The site on this DUF5678 domain-containing protein, from the Terrabacteria group, poses a mixed chemical problem. Aromatic and aliphatic side chains lie beside charged helical residues and exposed loop backbone, so a binder must cover greasy surface without stranding polar groups. Here the binder is a nanobody. All structures are computer models, and all binding effects are predicted from them rather than measured.

Target sequence: MANQYEIRLKGHLSSQWASYFEGFKLVLGENGETVLTGEVIDQSALHGLLDRIRDLGLPLLAVNLLQNEKGRGSGPAQTETENEN

Starting nanobody: EVQLVESGGGVVQPGGSLRLSCAASGFTFSSNVMHWVRQAPGKGPEWVSSISPRNLYPLYADSVKGRFTISRDNSKNTLYLQMNSLRPEDTALYYCARTARVLNPDGTYSFHFDYSSQGTLVTVSS

In silico complex, binder last:
Amino acid sequence: MANQYEIRLKGHLSSQWASYFEGFKLVLGENGETVLTGEVIDQSALHGLLDRIRDLGLPLLAVNLLQNEKGRGSGPAQTETENEN
Amino acid sequence: EVQLVESGGGVVQPGGSLRLSCAASGFTFSSNVMHWVRQAPGKGPEWVSSISPRNLYPLYADSVKGRFTISRDNSKNTLYLQMNSLRPEDTALYYCARTARVLNPDGTYSFHFDYSSQGTLVTVSS
């Protein structure tokens, strides 16, 4: 259902921006970027987040879906060959 | 040269209403995202509300949603906060702010909040 997303912004956001993105982890990159990582429940929530970024005037660089290994199905928790051997 | 001056604070009874104003000068108000932030005694700053330059997408903290309304008048360079159904926990010094963009030496940017210096005091008590 929910998926993990990585949102990359151009520029460093001070810690006061954290409350604008509740539920997201803000990490400052050495190359002058800010990376928001967090769970987005559906596409409507994703677009709402992107609209908020636009309305706050923050430069968007990338939106990446991260593979959610703890999603609905079995994750790719690495199994050595299931059979066989 | 950037100036943000709030007014409209005062003492009000629980359940009452108050309207804050913030007069802006020294920058292009109509191009800036504007914010209200408050600081209660003994606490750090708390974000209250933000509004885009086009006055289309107001954002509110959960603690004030449904009770406070942010607005702006770009022709008067003025930001407003209508506060209804006030409660004692709304007692705070209220600041207006704009997003400040700072150019770093490496050509990247940092984004901070550029606050007014004084604030306007709102006290909710009988």

Numbering is sequential along each chain, not by an antibody scheme. Residues belong to the binder unless marked as the target's. Each variant is compared with the parent sequence, the best design so far.

## Position 50

The first substitution is serine 50 to alanine, at a residue that only grazes target Tyr20. Predicted affinity falls steeply, and the parent stays.

The variant has no reliable bound model. Losing the hydroxyl may disturb local structure, but such a faint contact does not explain the drop.

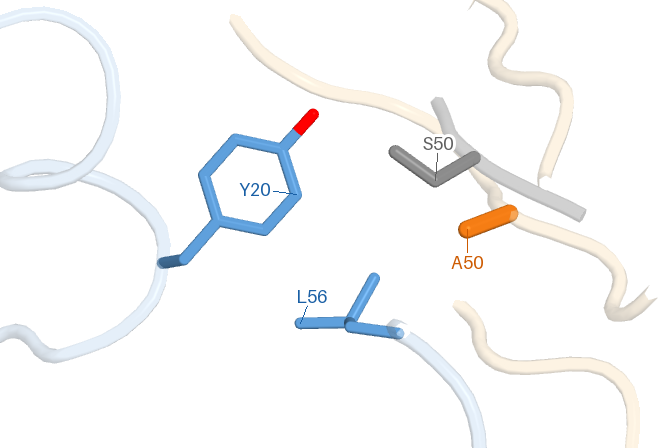
Serine 50 to alanine near target Tyr20 and Leu56, with the old side chain gray, the new one orange and target residues blue. Throughout, dashed lines are the polar contacts of just the one model drawn; the text counts only contacts that most of the models share.

## Position 59

Leucine 59 to isoleucine reshapes a side chain resting against target Arg52. The variant is expected to bind about equally well and is not kept.

Isoleucine touches both target Arg52 and Tyr20, suggesting that either branched hydrocarbon fits here.

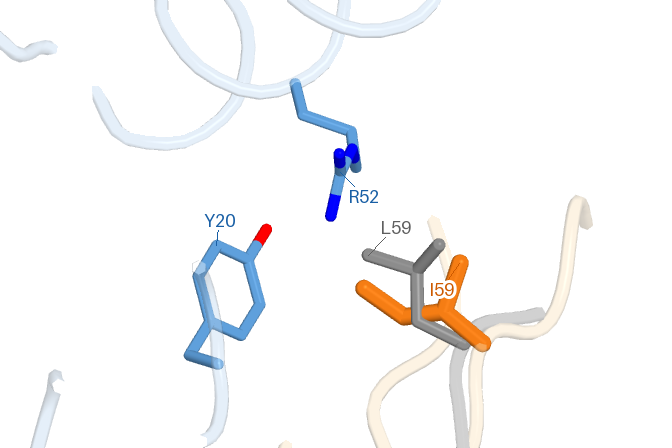
Leucine 59 to isoleucine beside target Tyr20 and Arg52, with the old binder overlaid on the new pose.

## Positions 109 and 111

This variant combines tyrosine 109 to isoleucine with phenylalanine 111 to tyrosine. Both original residues pair their backbones with that of target His12. Phe111 also contacts target Gly11, Leu13, Leu58 and Pro59, and its backbone hydrogen-bonds to target Ser14 and Trp17. For predicted binding, the pair is neutral, so the parent stays.

The bonds to target His12 and Trp17 survive, while target Ser14 and Pro59 lose contact with position 111. A neutral pair can mean two harmless changes or two that cancel.

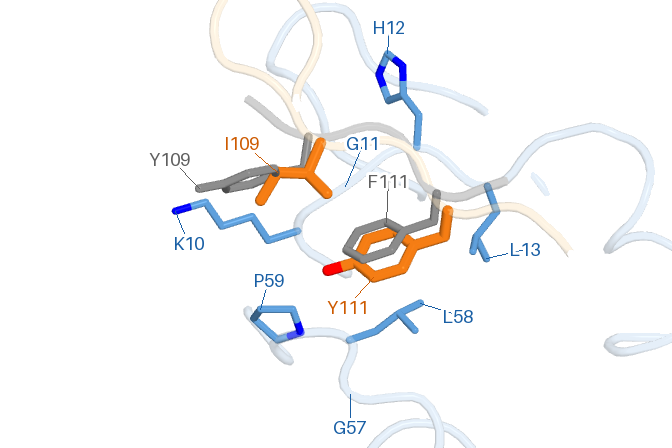
Tyrosine 109 to isoleucine and phenylalanine 111 to tyrosine, near target Gly11, His12, Leu13 and Leu58.

## Position 111

Phenylalanine 111 to tyrosine now comes alone, adding a hydroxyl to the ring beside target Leu13 and Leu58. Against the parent sequence, its computed binding is better, and Tyr111 is carried forward.

Its contacts match those in the previous variant, and no new bond explains the gain. The comparison does imply that isoleucine 109 cancelled the benefit despite keeping its backbone bond.

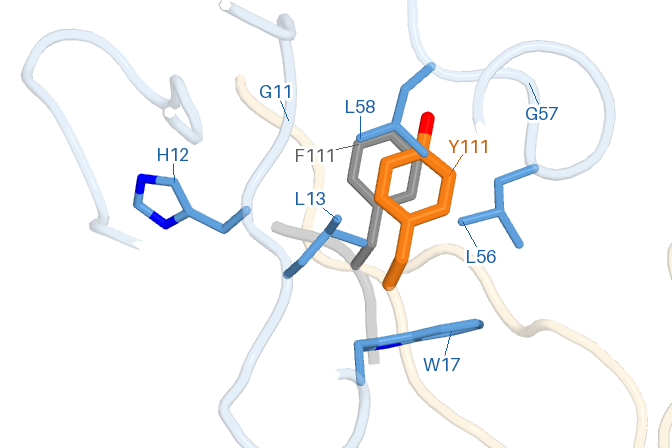
Phenylalanine 111 to tyrosine among target Gly11, His12, Leu13, Trp17 and Leu58.

## Positions 33 and 112

Valine 33 to tyrosine comes with histidine 112 to valine. Val33 lies against target Asp55 and Leu56, while His112 brushes target Gln16 and Trp17. I'd call this pair a heavy loser for predicted binding, and it is dropped.

Tyr33 keeps the same partners, Val112 remains peripheral, and Tyr111 gains a backbone bond to target Ser14. A ring may crowd position 33, but neither substitution can be blamed alone.

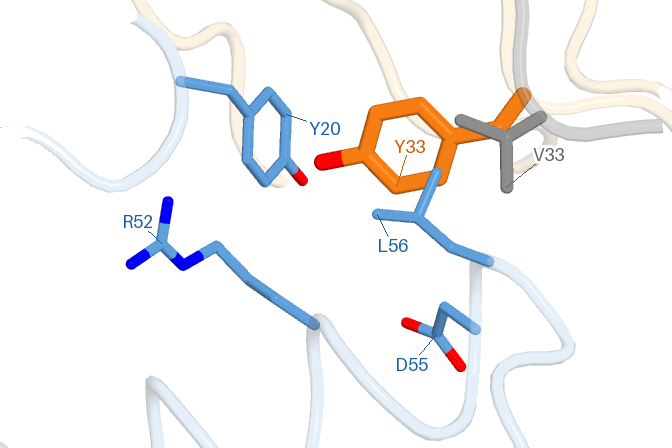
Valine 33 to tyrosine near target Tyr20, Arg52, Asp55 and Leu56.

## Isoleucine at 111

Tyrosine 111 to isoleucine removes the ring that meets target Gly11, Leu13 and Leu58. Modelled affinity drops sharply, so tyrosine stays.

The binder shifts. Ile111 touches target Leu13, Trp17 and Leu58 but loses target Gly11 and the bond to target Trp17, while Arg101 gains a bond to target Gly57. Hydrophobicity alone seems insufficient without a ring's shape and reach.

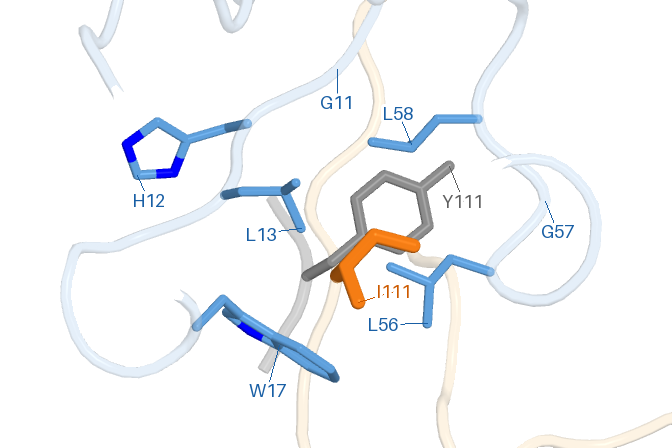
Tyrosine 111 to isoleucine among target Gly11, Leu13, Trp17 and Leu58.

## Valine at 111

Tyrosine 111 to valine puts a smaller branched residue into the same niche. The variant is predicted to bind worse and is set aside.

Valine also loses target Gly11, and Thr108 leaves target Gly32. However, both backbone bonds at 111 persist, Arg101 bonds to target Gly57, and Lys65 forms a salt bridge with target Glu22, which together may soften the loss.

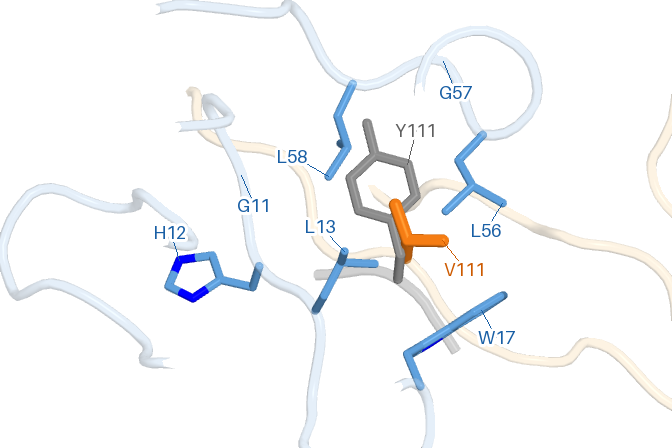
Tyrosine 111 to valine among target Gly11, His12, Trp17 and Leu58.

## Positions 59 and 99

Leucine 59 to arginine accompanies threonine 99 to valine. In the current parent, Leu59 contacts target Tyr20 and Arg52, and Thr99 contacts target Trp17 and Leu56. For predicted binding, the pair is detrimental and is not kept.

Arg59 gains a salt bridge to target Asp55 but leaves target Tyr20. Val99 loses target Leu56, and His35 loses target Trp17. The charge pair apparently fails to repay the lost packing.

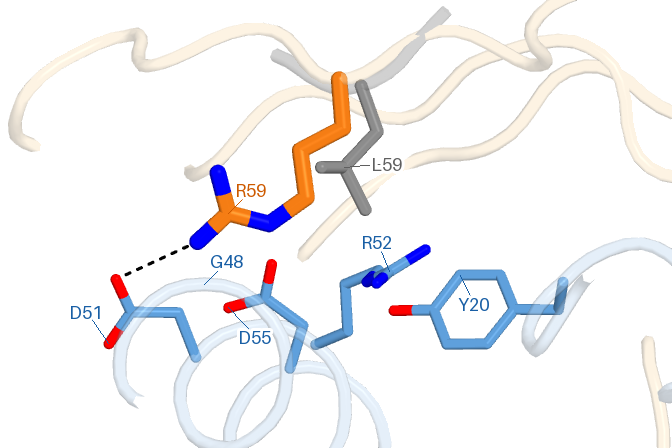
Leucine 59 to arginine near target Tyr20, Asp51, Arg52 and Asp55.

## Position 114

Aspartate 114 to glycine alters a residue with no persistent target contact. Its computed binding is better than the parent's, and Gly114 is carried forward.

Glycine makes no lasting contact either, so the effect is presumably indirect. Removing a charge or freeing the backbone may help the loop carrying Tyr111 and Phe113 to settle.

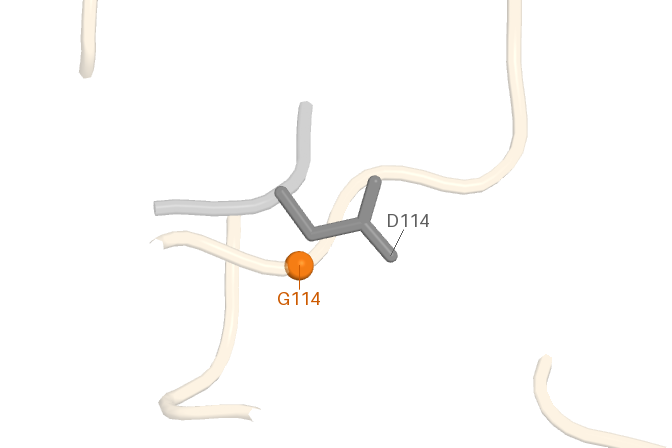
Aspartate 114 to glycine, with no target residue close enough to draw.

## Positions 111 and 113

Tyrosine 111 to alanine is paired with phenylalanine 113 to tyrosine. The first ring meets target Gly11 and Leu58, and the second meets target Gln16 and Trp17. I'd call this a major loss in predicted binding, and the parent stays.

Ala111 keeps its backbone bonds and touches target Trp17 but loses both of the ring's partners. Tyr113 adds a hydrogen bond to the backbone of target Gln16. Earlier variants make the missing ring the likelier cause, though it is not isolated here.

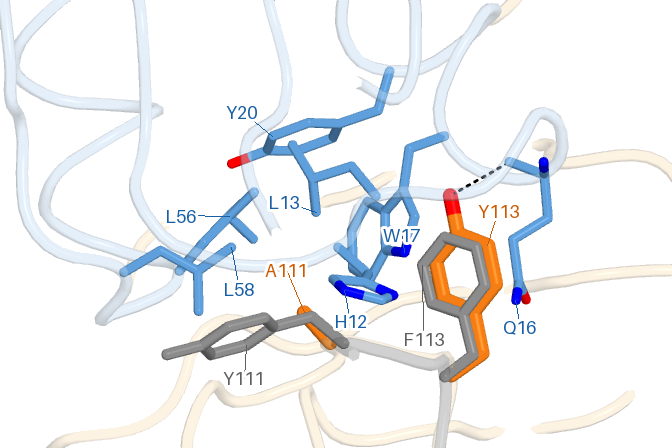
Tyrosine 111 to alanine and phenylalanine 113 to tyrosine, near target His12, Gln16, Trp17 and Leu58.

## Position 113

Phenylalanine 113 to valine shrinks the side chain lying on target Gln16 and Trp17. Predicted affinity is preserved, and the parent is retained.

Val113 keeps both partners, reaches target Tyr20 and bonds through its backbone to target Gln16. His35 engages target Tyr20 as Ser50 and Leu59 leave it, so gains and losses may balance.

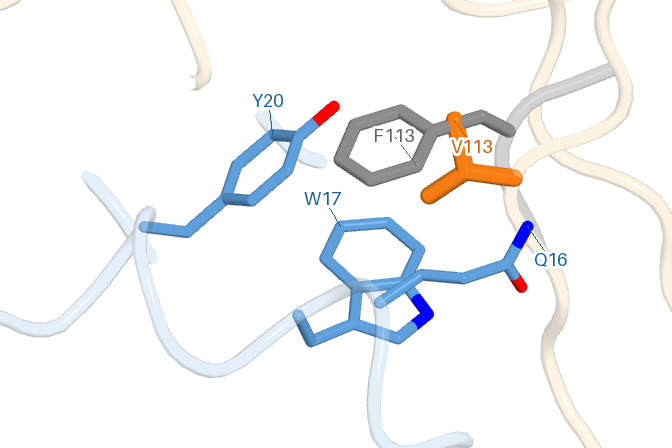
Phenylalanine 113 to valine beside target Gln16, Trp17 and Tyr20.

## Positions 59 and 111

Leucine 59 to lysine and tyrosine 111 to serine replace side chains covering, respectively, target Tyr20 and Arg52 and target Gly11 and Leu58. The variant is expected to bind far worse and is dropped.

The binder shifts, Lys59 forms salt bridges with target Asp51 and Asp55, and Ser111 adds bonds to target Ser14 and Leu56. Their contacts with target Tyr20 and Gly11 disappear. Polar groups must shed water to pair up, which may make them poor replacements for packing.

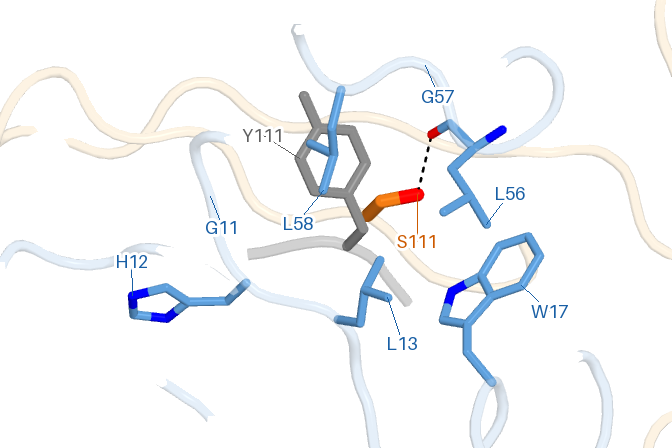
Tyrosine 111 to serine among target Gly11, His12, Leu56 and Leu58.

## Arginine at 111

Tyrosine 111 to arginine puts a long, charged side chain where the ring meets target Gly11 and Leu58. For predicted binding, this is severely detrimental, so tyrosine stays.

No dependable bound arrangement emerges. Burying a charge in this largely nonpolar niche is a plausible cause.

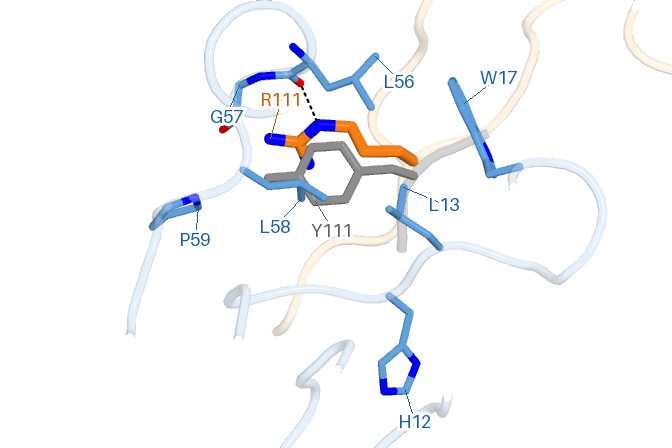
Tyrosine 111 to arginine near target Leu13, Trp17, Leu58 and Pro59.

## Positions 56 and 58

Leucine 56 to glycine and proline 58 to arginine change two binder residues without stable target contacts. Computed binding is better than the parent's, and both are carried forward.

Neither new residue holds a contact, but Tyr57, between them, gains a hydrogen bond to target Asp55. A more flexible loop may allow this, though the credit cannot be divided.

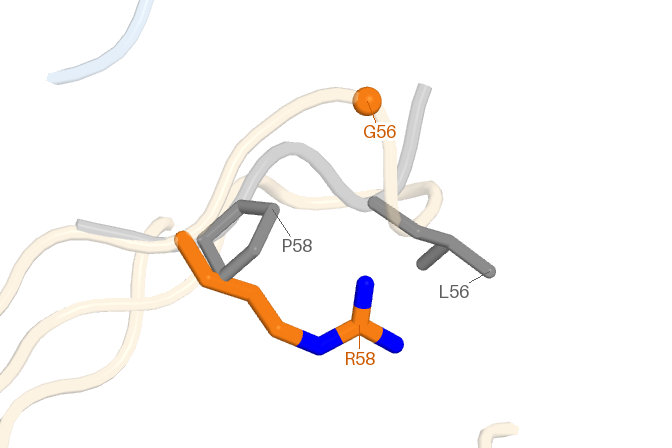
Leucine 56 to glycine and proline 58 to arginine, with no target residue near enough to draw.

## Position 59 revisited

Leucine 59 to isoleucine returns in the new parent, where leucine touches target Tyr20 and Arg52. I'd call it neutral for predicted binding, and leucine stays.

Both contacts persist, with small rearrangements elsewhere, again suggesting that either shape serves.

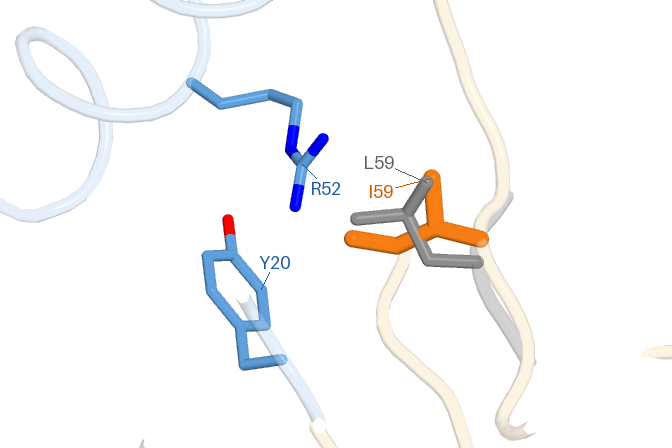
Leucine 59 to isoleucine beside target Tyr20 and Arg52.

## Positions 99 and 113

Threonine 99 to leucine joins phenylalanine 113 to methionine. Both old residues touch target Trp17, and Phe113 also meets target Gln16. Predicted affinity slips, and the pair is not kept.

Leu99 adds target Leu58, while Met113 adds target Tyr20 and a backbone bond to target Gln16. These extra contacts do not explain the decline.

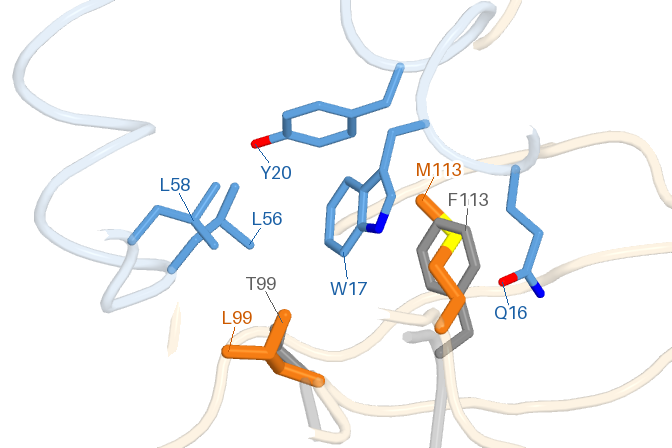
Threonine 99 to leucine and phenylalanine 113 to methionine, near target Gln16, Trp17, Tyr20 and Leu58.

## The resulting design

The best design overall: EVQLVESGGGVVQPGGSLRLSCAASGFTFSSNVMHWVRQAPGKGPEWVSSISPRNGYRLYADSVKGRFTISRDNSKNTLYLQMNSLRPEDTALYYCARTARVLNPDGTYSYHFGYSSQGTLVTVSS

It carries leucine 56 to glycine, proline 58 to arginine, phenylalanine 111 to tyrosine and aspartate 114 to glycine. It is predicted to bind far better than the start, with moderate confidence in the modelled interface.

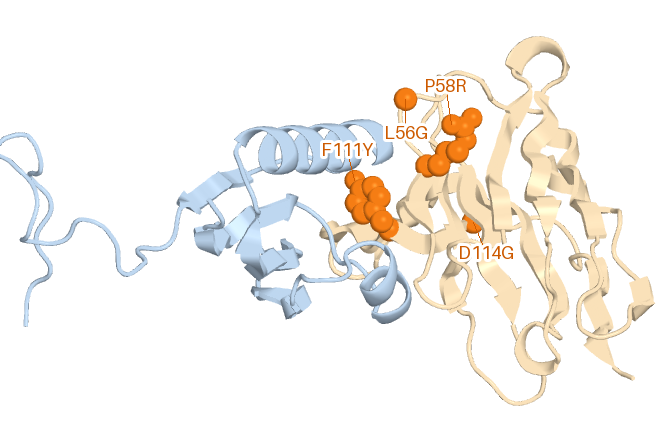
The final complex, with the target pale blue, the binder pale orange and the changed side chains as orange spheres.

## What this target wants

The predictions favor a loop that pairs its backbone with target His12 through positions 109 and 111 and lays an aromatic ring, preferably Tyr111, against target Gly11, Leu13 and Leu58. Tyrosine also appears preferable to isoleucine at 109.

Along the helices, they favor leucine or isoleucine at 59 against target Tyr20 and Arg52, with Tyr57 bonding to target Asp55. Position 113, on target Gln16 and Trp17, accepts phenylalanine or valine. Just outside the contact surface, Gly114 and the Gly56 and Arg58 pair are favored.

The predictions argue most strongly against small, branched or charged side chains at 111. Bulk at 33, positive charge at 59 and replacing Thr99 also look unpromising, although each was tried only alongside another substitution. Added salt bridges did not rescue predicted binding where packing was lost.